# Antibody Fv variants against a DUF2442 domain-containing protein

The antibody covers a patch of strands and loops on a DUF2442 domain-containing protein from Hyphomicrobiales, where acidic side chains lie among exposed aromatic and aliphatic ones. All structures and outcomes here come from computational prediction rather than measurement.

Target sequence: MTTLDIDEGQLQVRSVDVTDDSIIFDMMDGRRIVAPLWWYPRLAKASPEQRAKGEILPFGDAVGWEDIDEYISAKALIIGGAAPGAILPAQAAE

Starting Fv: VH: QVQLQESGPGLVKPSQTLSLTCSFSGFSLTRPFVAVGWIRQPSGKGLEWLAHILSKDDIYYNPSLKSRLTISKDTSKNQVSLKITSVTAADTAVYFCAHMYLSYASFDYWGQGTLVTVSS VL: DIQMTQSTSSLSASVGDRVTITCRASQSISGYLNWYQQKPGKAVKLLIYYASKLQSGVPSRFSGSGSGTDYTLTISSLQQEDFATYFCQQVVTPNMTFGQGTKLEIK

The two are predicted to dock like this:
Amino acid sequence: MTTLDIDEGQLQVRSVDVTDDSIIFDMMDGRRIVAPLWWYPRLAKASPEQRAKGEILPFGDAVGWEDIDEYISAKALIIGGAAPGAILPAQAAE
Amino acid sequence: QVQLQESGPGLVKPSQTLSLTCSFSGFSLTRPFVAVGWIRQPSGKGLEWLAHILSKDDIYYNPSLKSRLTISKDTSKNQVSLKITSVTAADTAVYFCAHMYLSYASFDYWGQGTLVTVSS
Amino acid sequence: DIQMTQSTSSLSASVGDRVTITCRASQSISGYLNWYQQKPGKAVKLLIYYASKLQSGVPSRFSGSGSGTDYTLTISSLQQEDFATYFCQQVVTPNMTFGQGTKLEIK
């Protein structure tokens, strides 16, 4: 099955929130995309203050955390997948 | 110091594929806020953005040219390449590569440019 | 597509003059605009980003302003080395577009 092509100009981010366990993109078209924070080691290791400094980048299709040298595109959040070095939290407690 | 240099064929015949290489130093395309882009300038005309490629493999193409463009990178060689298929005289231009800082989408360092002429 | 219009294609001025170059977008770009300087035989140079932020190493006589659809680049006291072509660029969409350029010539 062929993966649907996504035009990055169609994936406009309205706002971003980072919780203790999730990254949340609210999209301009009304969708909400939620991903596990543990997928992104730099954000997972960051303080709550650093996590709160996400800024929507000029094209509107990605969020950058410049202080921790990280960005996440809406396309990447939809495709998914843990980044190299990601550590699943509390896996033994399941 | 950030430096970029374009290399290309100089002269290309119509219908052929134009291949360009950008060689750079002073930065690496492994940094998250960095992209390398291609811009061209036909004689007597303004600047036209063609494509850019990010460290995380995201690629953006000018939609009017997308079907003919391919951008790729070789991070280990500090190179970015652009191919334009099925060229015509309208593709005659000076071609620039440039470093782009993503926070403002600004092309803050440019190469000197290389002239490509499409002629029989 | 967002069209960028620099209504003046060529502008004559003298050393010491205050020069203003204008750029108009076909729709609001919310300050997502950069200014570039191009001289023959030289690499293109970024001057201003995000409408008004001065690039490192650019002389303070250059400044940018504007909002919505209307933006300006100002050179407060023109120097000999400032004779060049100036381009604006919108960066609100991934299909980035440039103005046609304004050539600043010696009077």

Binder residues are marked heavy or light and numbered sequentially along each chain, not by an antibody scheme. Residues with no chain name belong to the target. Each design modifies the working design, the best so far, which is initially the starting Fv.

Design 1. Heavy F33D/H52G/K56D/Y60L alters CDR-H1 and CDR-H2. Heavy Phe33 lies against Leu57, Gly64, Trp65, Glu66, Asp69 and Glu70, and heavy His52 against Phe59. Heavy Lys56 pairs with Glu70 and contacts Tyr71, while heavy Tyr60 touches Glu8 and hydrogen-bonds to Asp61. The variant ranks far lower and cannot be placed reliably on the target. Stripping out rings while adding carboxylates beside an acidic surface is probably costly, though no single substitution can be blamed.

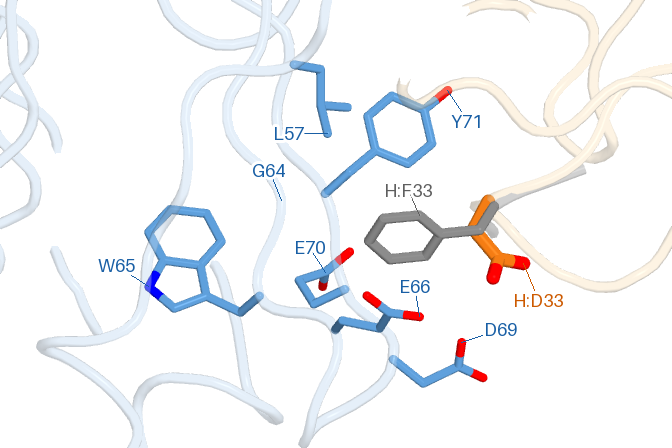
Heavy F33D, laid onto the starting pose, with the old side chain gray, the new one orange and target residues including Leu57, Trp65 and Glu66 blue. Dashes in these pictures mark polar contacts in a single prediction; only those that persist from model to model count as bonds in the text.

Design 2. Heavy K56H replaces the lysine that salt-bridges to Glu70, rests on Tyr71 and hydrogen-bonds to its backbone. The ranking hardly moves, and lysine stays. Histidine keeps only the Tyr71 packing, suggesting that the polar contacts add little.

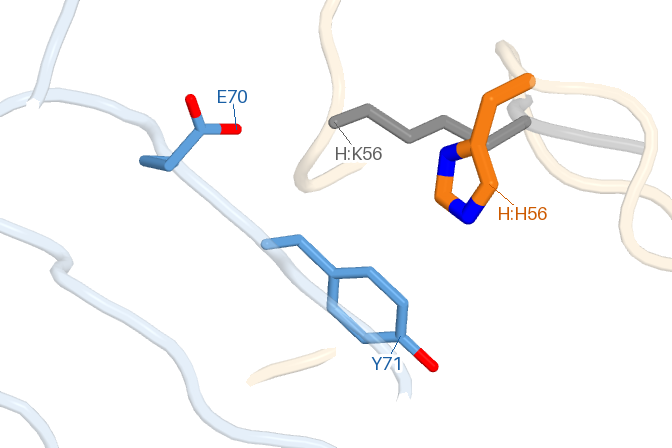
Heavy K56H beside target Glu70 and Tyr71.

Design 3. Heavy P32V changes a CDR-H1 proline that sits against Asp69. It scores above the start and becomes the working design. Valine spans Asp69, Glu70 and Tyr71, and both it and heavy Phe33 gain backbone hydrogen bonds to Asp69. Heavy Tyr101 and heavy Ser103 add contacts with Glu66. Releasing the proline's constraint and freeing a backbone NH may help this version of the loop settle.

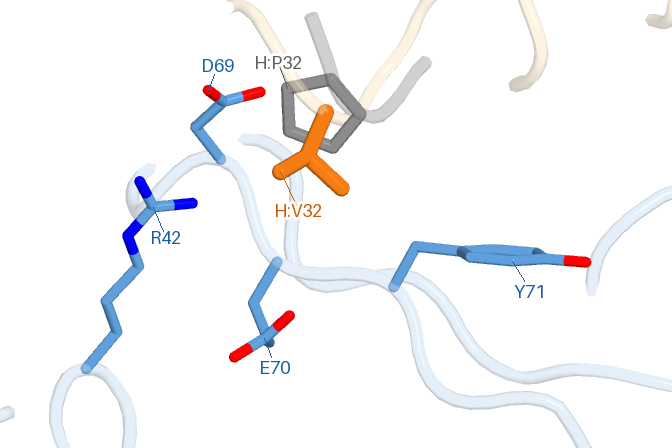
Heavy P32V with target Asp69, Glu70 and Tyr71.

Design 4. Heavy R31H/V32T/Y104K comes with light M96D. Beforehand, heavy Arg31 salt-bridges to Asp69, heavy Val32 covers Asp69 through Tyr71, heavy Tyr104 grazes Pro58, and light Met96 leans on Phe59. The result is a large predicted loss. Heavy Thr32 still hydrogen-bonds to Asp69, but the other new residues find no lasting partner, and heavy Ala105 leaves Phe59. A charge beside that ring and the missing salt bridge are plausible causes, which this design cannot separate.

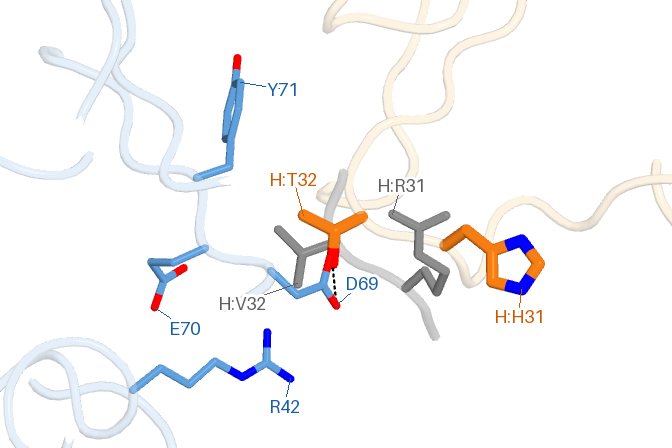
Heavy R31H/V32T near target Arg42, Asp69, Glu70 and Tyr71.

Design 5. Heavy Y104L exchanges the CDR-H3 tyrosine that only brushes Pro58. It underperforms in silico. Leucine is equally peripheral, so direct contacts do not explain the drop. The hydrogen bonds from heavy Phe33 to Asp69 and heavy Ser103 to Glu66 disappear, so the tyrosine may help support the loops.

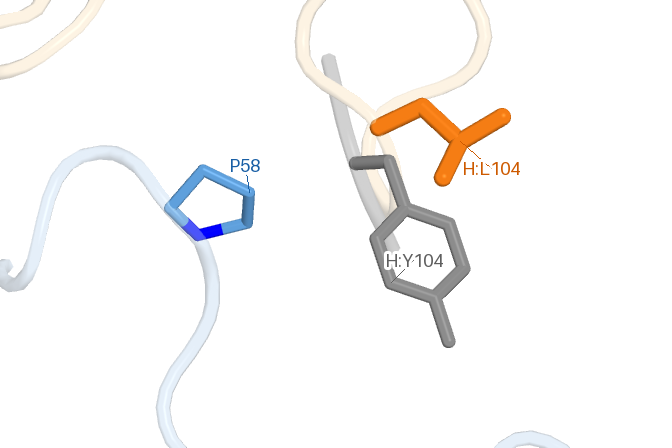
Heavy Y104L next to target Pro58.

Design 6. Light P94W puts a bulky ring in CDR-L3, where proline rests against Phe59. This is computed to be unfavorable. Tryptophan keeps Phe59 and reaches Gly9, but heavy Tyr101 loses its packing against Glu66. The extra bulk may shift the fit elsewhere.

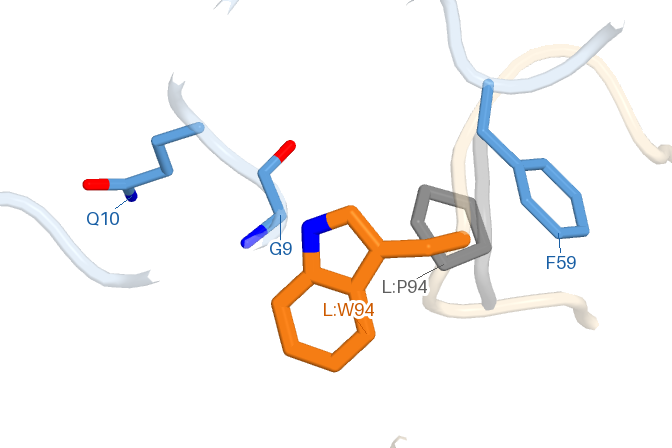
Light P94W with target Gly9, Gln10 and Phe59.

Design 7. Heavy D58I removes a CDR-H2 aspartate that hydrogen-bonds to Tyr71. It ranks level with the working design and is not kept. Isoleucine lies against Glu8 and Tyr71, and heavy Tyr60 also meets Glu8, so packing perhaps offsets the lost bond.

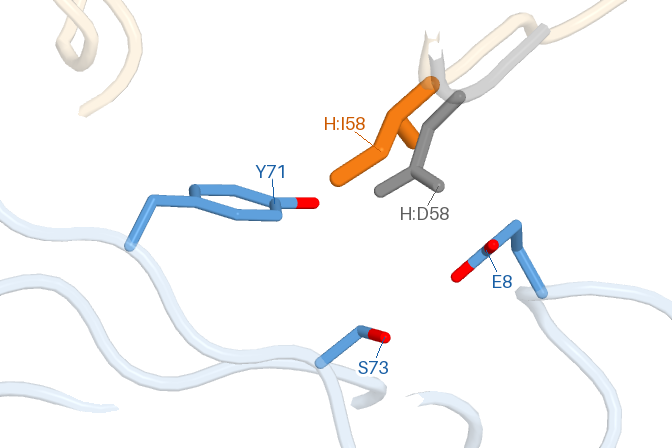
Heavy D58I among target Glu8, Tyr71 and Ser73.

Design 8. Heavy S103R replaces the CDR-H3 serine hydrogen-bonded to Glu66. A predicted gain follows, and arginine is carried forward. It forms salt bridges with Glu55 and Glu66, although heavy Phe33 loses its backbone bond to Asp69. A long, positively charged side chain seems to suit these carboxylates, reaching farther than serine can.

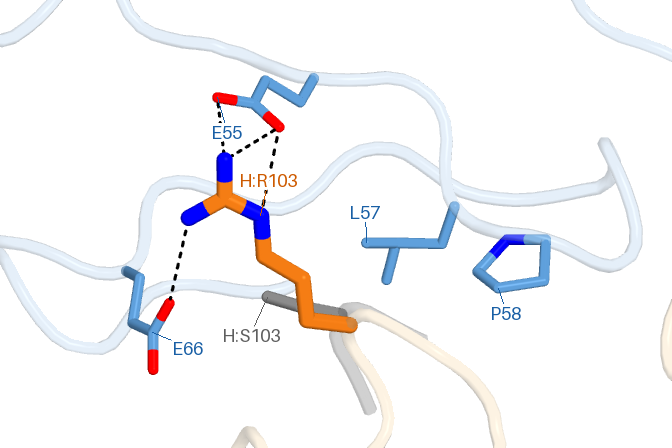
Heavy S103R with target Glu55, Leu57, Pro58 and Glu66.

Design 9. Heavy V32A/F33L/K56I/D58E changes CDR-H1 and CDR-H2 together. At this stage heavy Val32 covers Asp69 through Tyr71, heavy Phe33 touches Leu57 and Gly64 through Glu66, heavy Lys56 pairs with Glu70, and heavy Asp58 skims Tyr71 and Ser73. The combination outperforms the working design in silico and replaces it. Alanine retains the backbone bond to Asp69, leucine meets Glu66 and Tyr71, isoleucine rests on Tyr71, and the longer glutamate hydrogen-bonds to Ser73. Heavy Tyr60 adds a hydrogen bond to Tyr71. Closer enclosure of Tyr71 may explain the gain, but the credit belongs to the set.

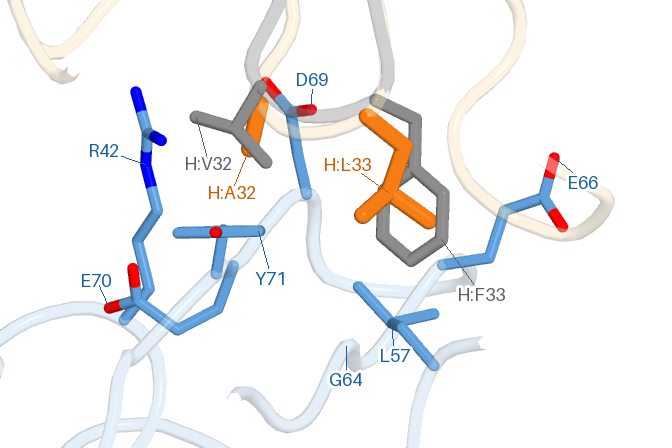
Heavy V32A/F33L with target residues including Glu66, Asp69 and Tyr71.

Design 10. Heavy R103K swaps the arginine, now paired only with Glu55, for another cation. The computed effect is neutral, so arginine remains. Lysine bridges Glu55 and Glu66, and apparently either basic group serves.

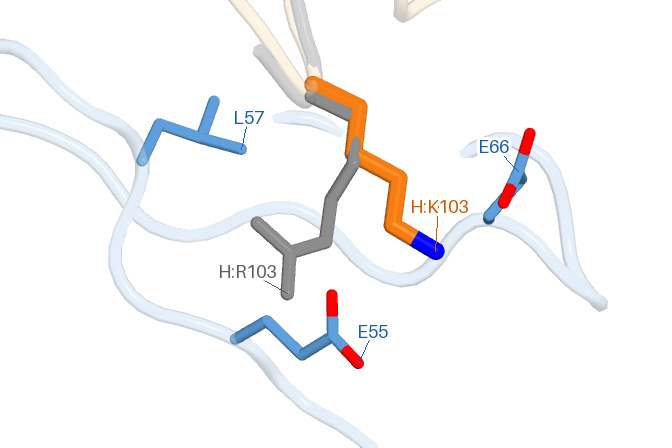
Heavy R103K near target Glu55, Leu57 and Glu66.

Design 11. Heavy A32P returns proline where alanine touches Asp69 and Glu70 and makes a backbone bond to Asp69. There is no clear predicted gain or loss, and alanine stays. Proline gives up that bond but contacts Arg42, Asp69 and Glu70, while heavy Leu33 gains packing and its own backbone bond to Asp69. This compensation may be why proline is tolerated here, although valine outranks it in the starting loop.

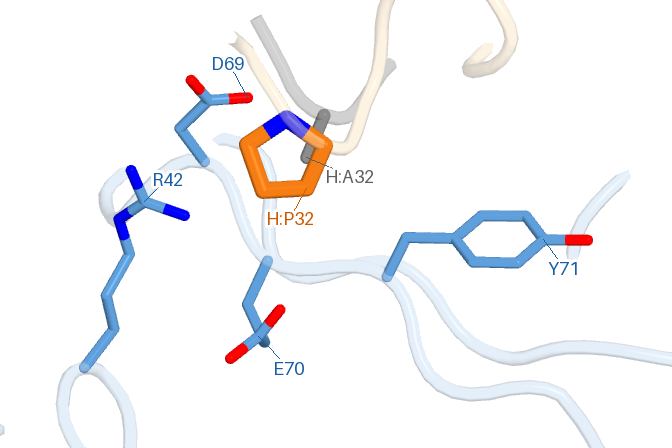
Heavy A32P beside target Arg42, Asp69 and Glu70.

Design 12. Heavy A32M lengthens the same alanine against Asp69 and Glu70. It scores alongside the working design and is set aside. Methionine keeps the backbone bond and extends to Tyr71, and heavy Leu33 also bonds to Asp69. Side-chain size appears to matter little here.

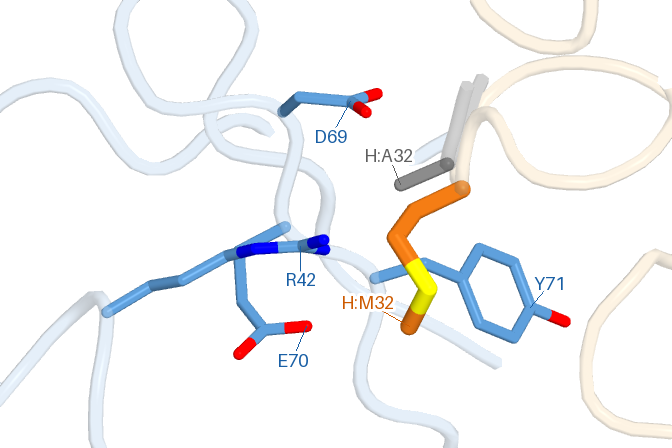
Heavy A32M with target Asp69, Glu70 and Tyr71.

Design 13. Heavy Y60R replaces a tyrosine that lies against Phe59 and hydrogen-bonds to Asp61 and Tyr71. Its rank is essentially unchanged, and tyrosine is retained. Arginine still touches Phe59 and salt-bridges to Asp61, which looks like an even trade for the hydrogen bonds.

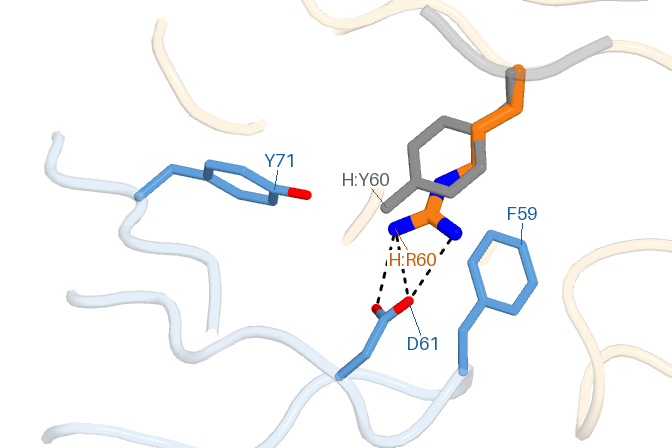
Heavy Y60R among target Phe59, Asp61 and Tyr71.

Design 14. Heavy R31K/A32P/Y60R/R103Y changes the arginines paired with Asp69 and Glu55, the alanine on Asp69 and Glu70, and the tyrosine contacting Phe59, Asp61 and Tyr71. In silico it ties with the working design, which stands. Heavy Lys31 scarcely reaches Asp69, heavy Pro32 touches Arg42 and Asp69 through Tyr71, and heavy Arg60 pairs with Asp61. Heavy Tyr103 spreads over Glu55, Leu57, Gly64 and Glu66, while heavy Met100 takes over from heavy His52 against Phe59. Broader packing may balance the lost salt bridges.

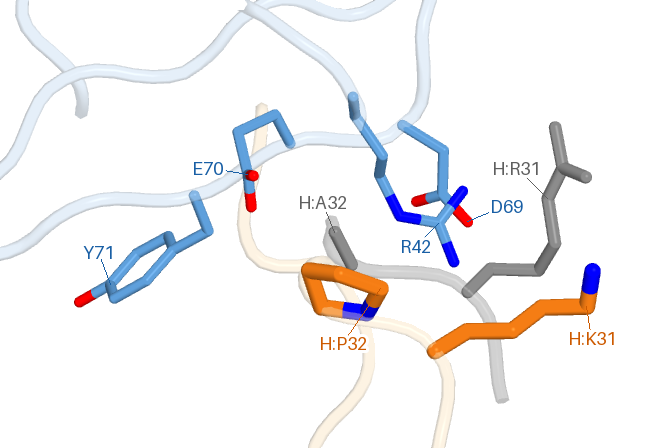
Heavy R31K/A32P near target Arg42, Asp69, Glu70 and Tyr71.

Design 15. Light P94S places a small polar residue where proline meets Phe59. It ranks about the same and is not adopted. Serine preserves the contact, suggesting that compactness matters more here than the proline ring.

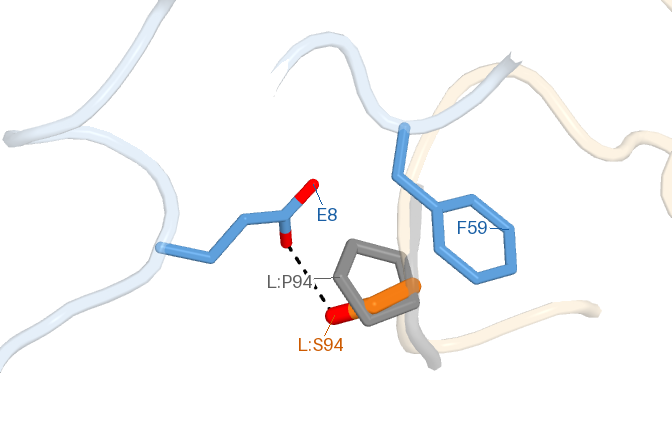
Light P94S with target Glu8 and Phe59.

The best overall is design 9, which carries heavy P32A/F33L/K56I/D58E/S103R relative to the start. It ranks far higher than the starting Fv, and its interface is predicted with confidence.

Final Fv: VH: QVQLQESGPGLVKPSQTLSLTCSFSGFSLTRALVAVGWIRQPSGKGLEWLAHILSIDEIYYNPSLKSRLTISKDTSKNQVSLKITSVTAADTAVYFCAHMYLRYASFDYWGQGTLVTVSS VL: DIQMTQSTSSLSASVGDRVTITCRASQSISGYLNWYQQKPGKAVKLLIYYASKLQSGVPSRFSGSGSGTDYTLTISSLQQEDFATYFCQQVVTPNMTFGQGTKLEIK

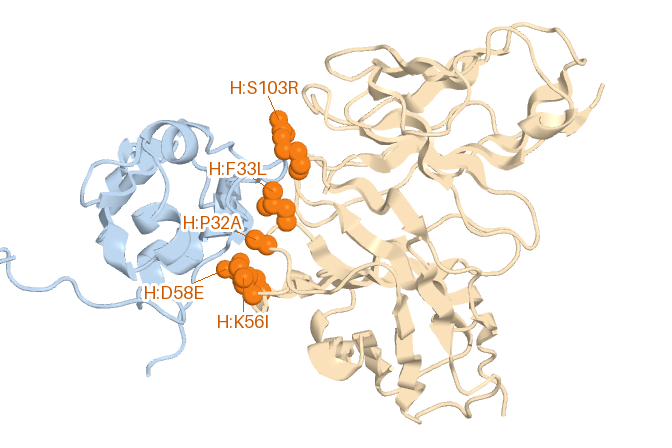
The final complex, with the target pale blue, the binder pale orange and side chains that differ from the start as orange spheres.

The predictions favor a binder that surrounds the target's Phe59 and Tyr71 with largely nonpolar side chains. Heavy His52, heavy Tyr60, heavy Ala105, light Pro94 and light Met96 gather around Phe59, with light Tyr32 on neighboring Pro58. Aliphatic residues at heavy 33, 54, 56 and 102 cover Tyr71, and heavy Glu58 reaches Ser73.

At the surrounding carboxylates, they favor cations and hydrogen-bond donors: heavy Arg31 and the backbone of heavy 32 or 33 for Asp69, tyrosine or arginine at heavy 60 for Asp61, and heavy Tyr101 for Glu66. Heavy 103 appears to need enough reach for Glu55, which arginine or lysine supplies, as does tyrosine in one combination.

The predictions argue against tryptophan at light 94 and against replacing heavy Tyr104 with leucine, despite its slight contact. With less certainty, because the evidence comes from combined substitutions, they also disfavor aspartate at heavy 33, heavy 56 or light 96, where the best design uses hydrophobic packing.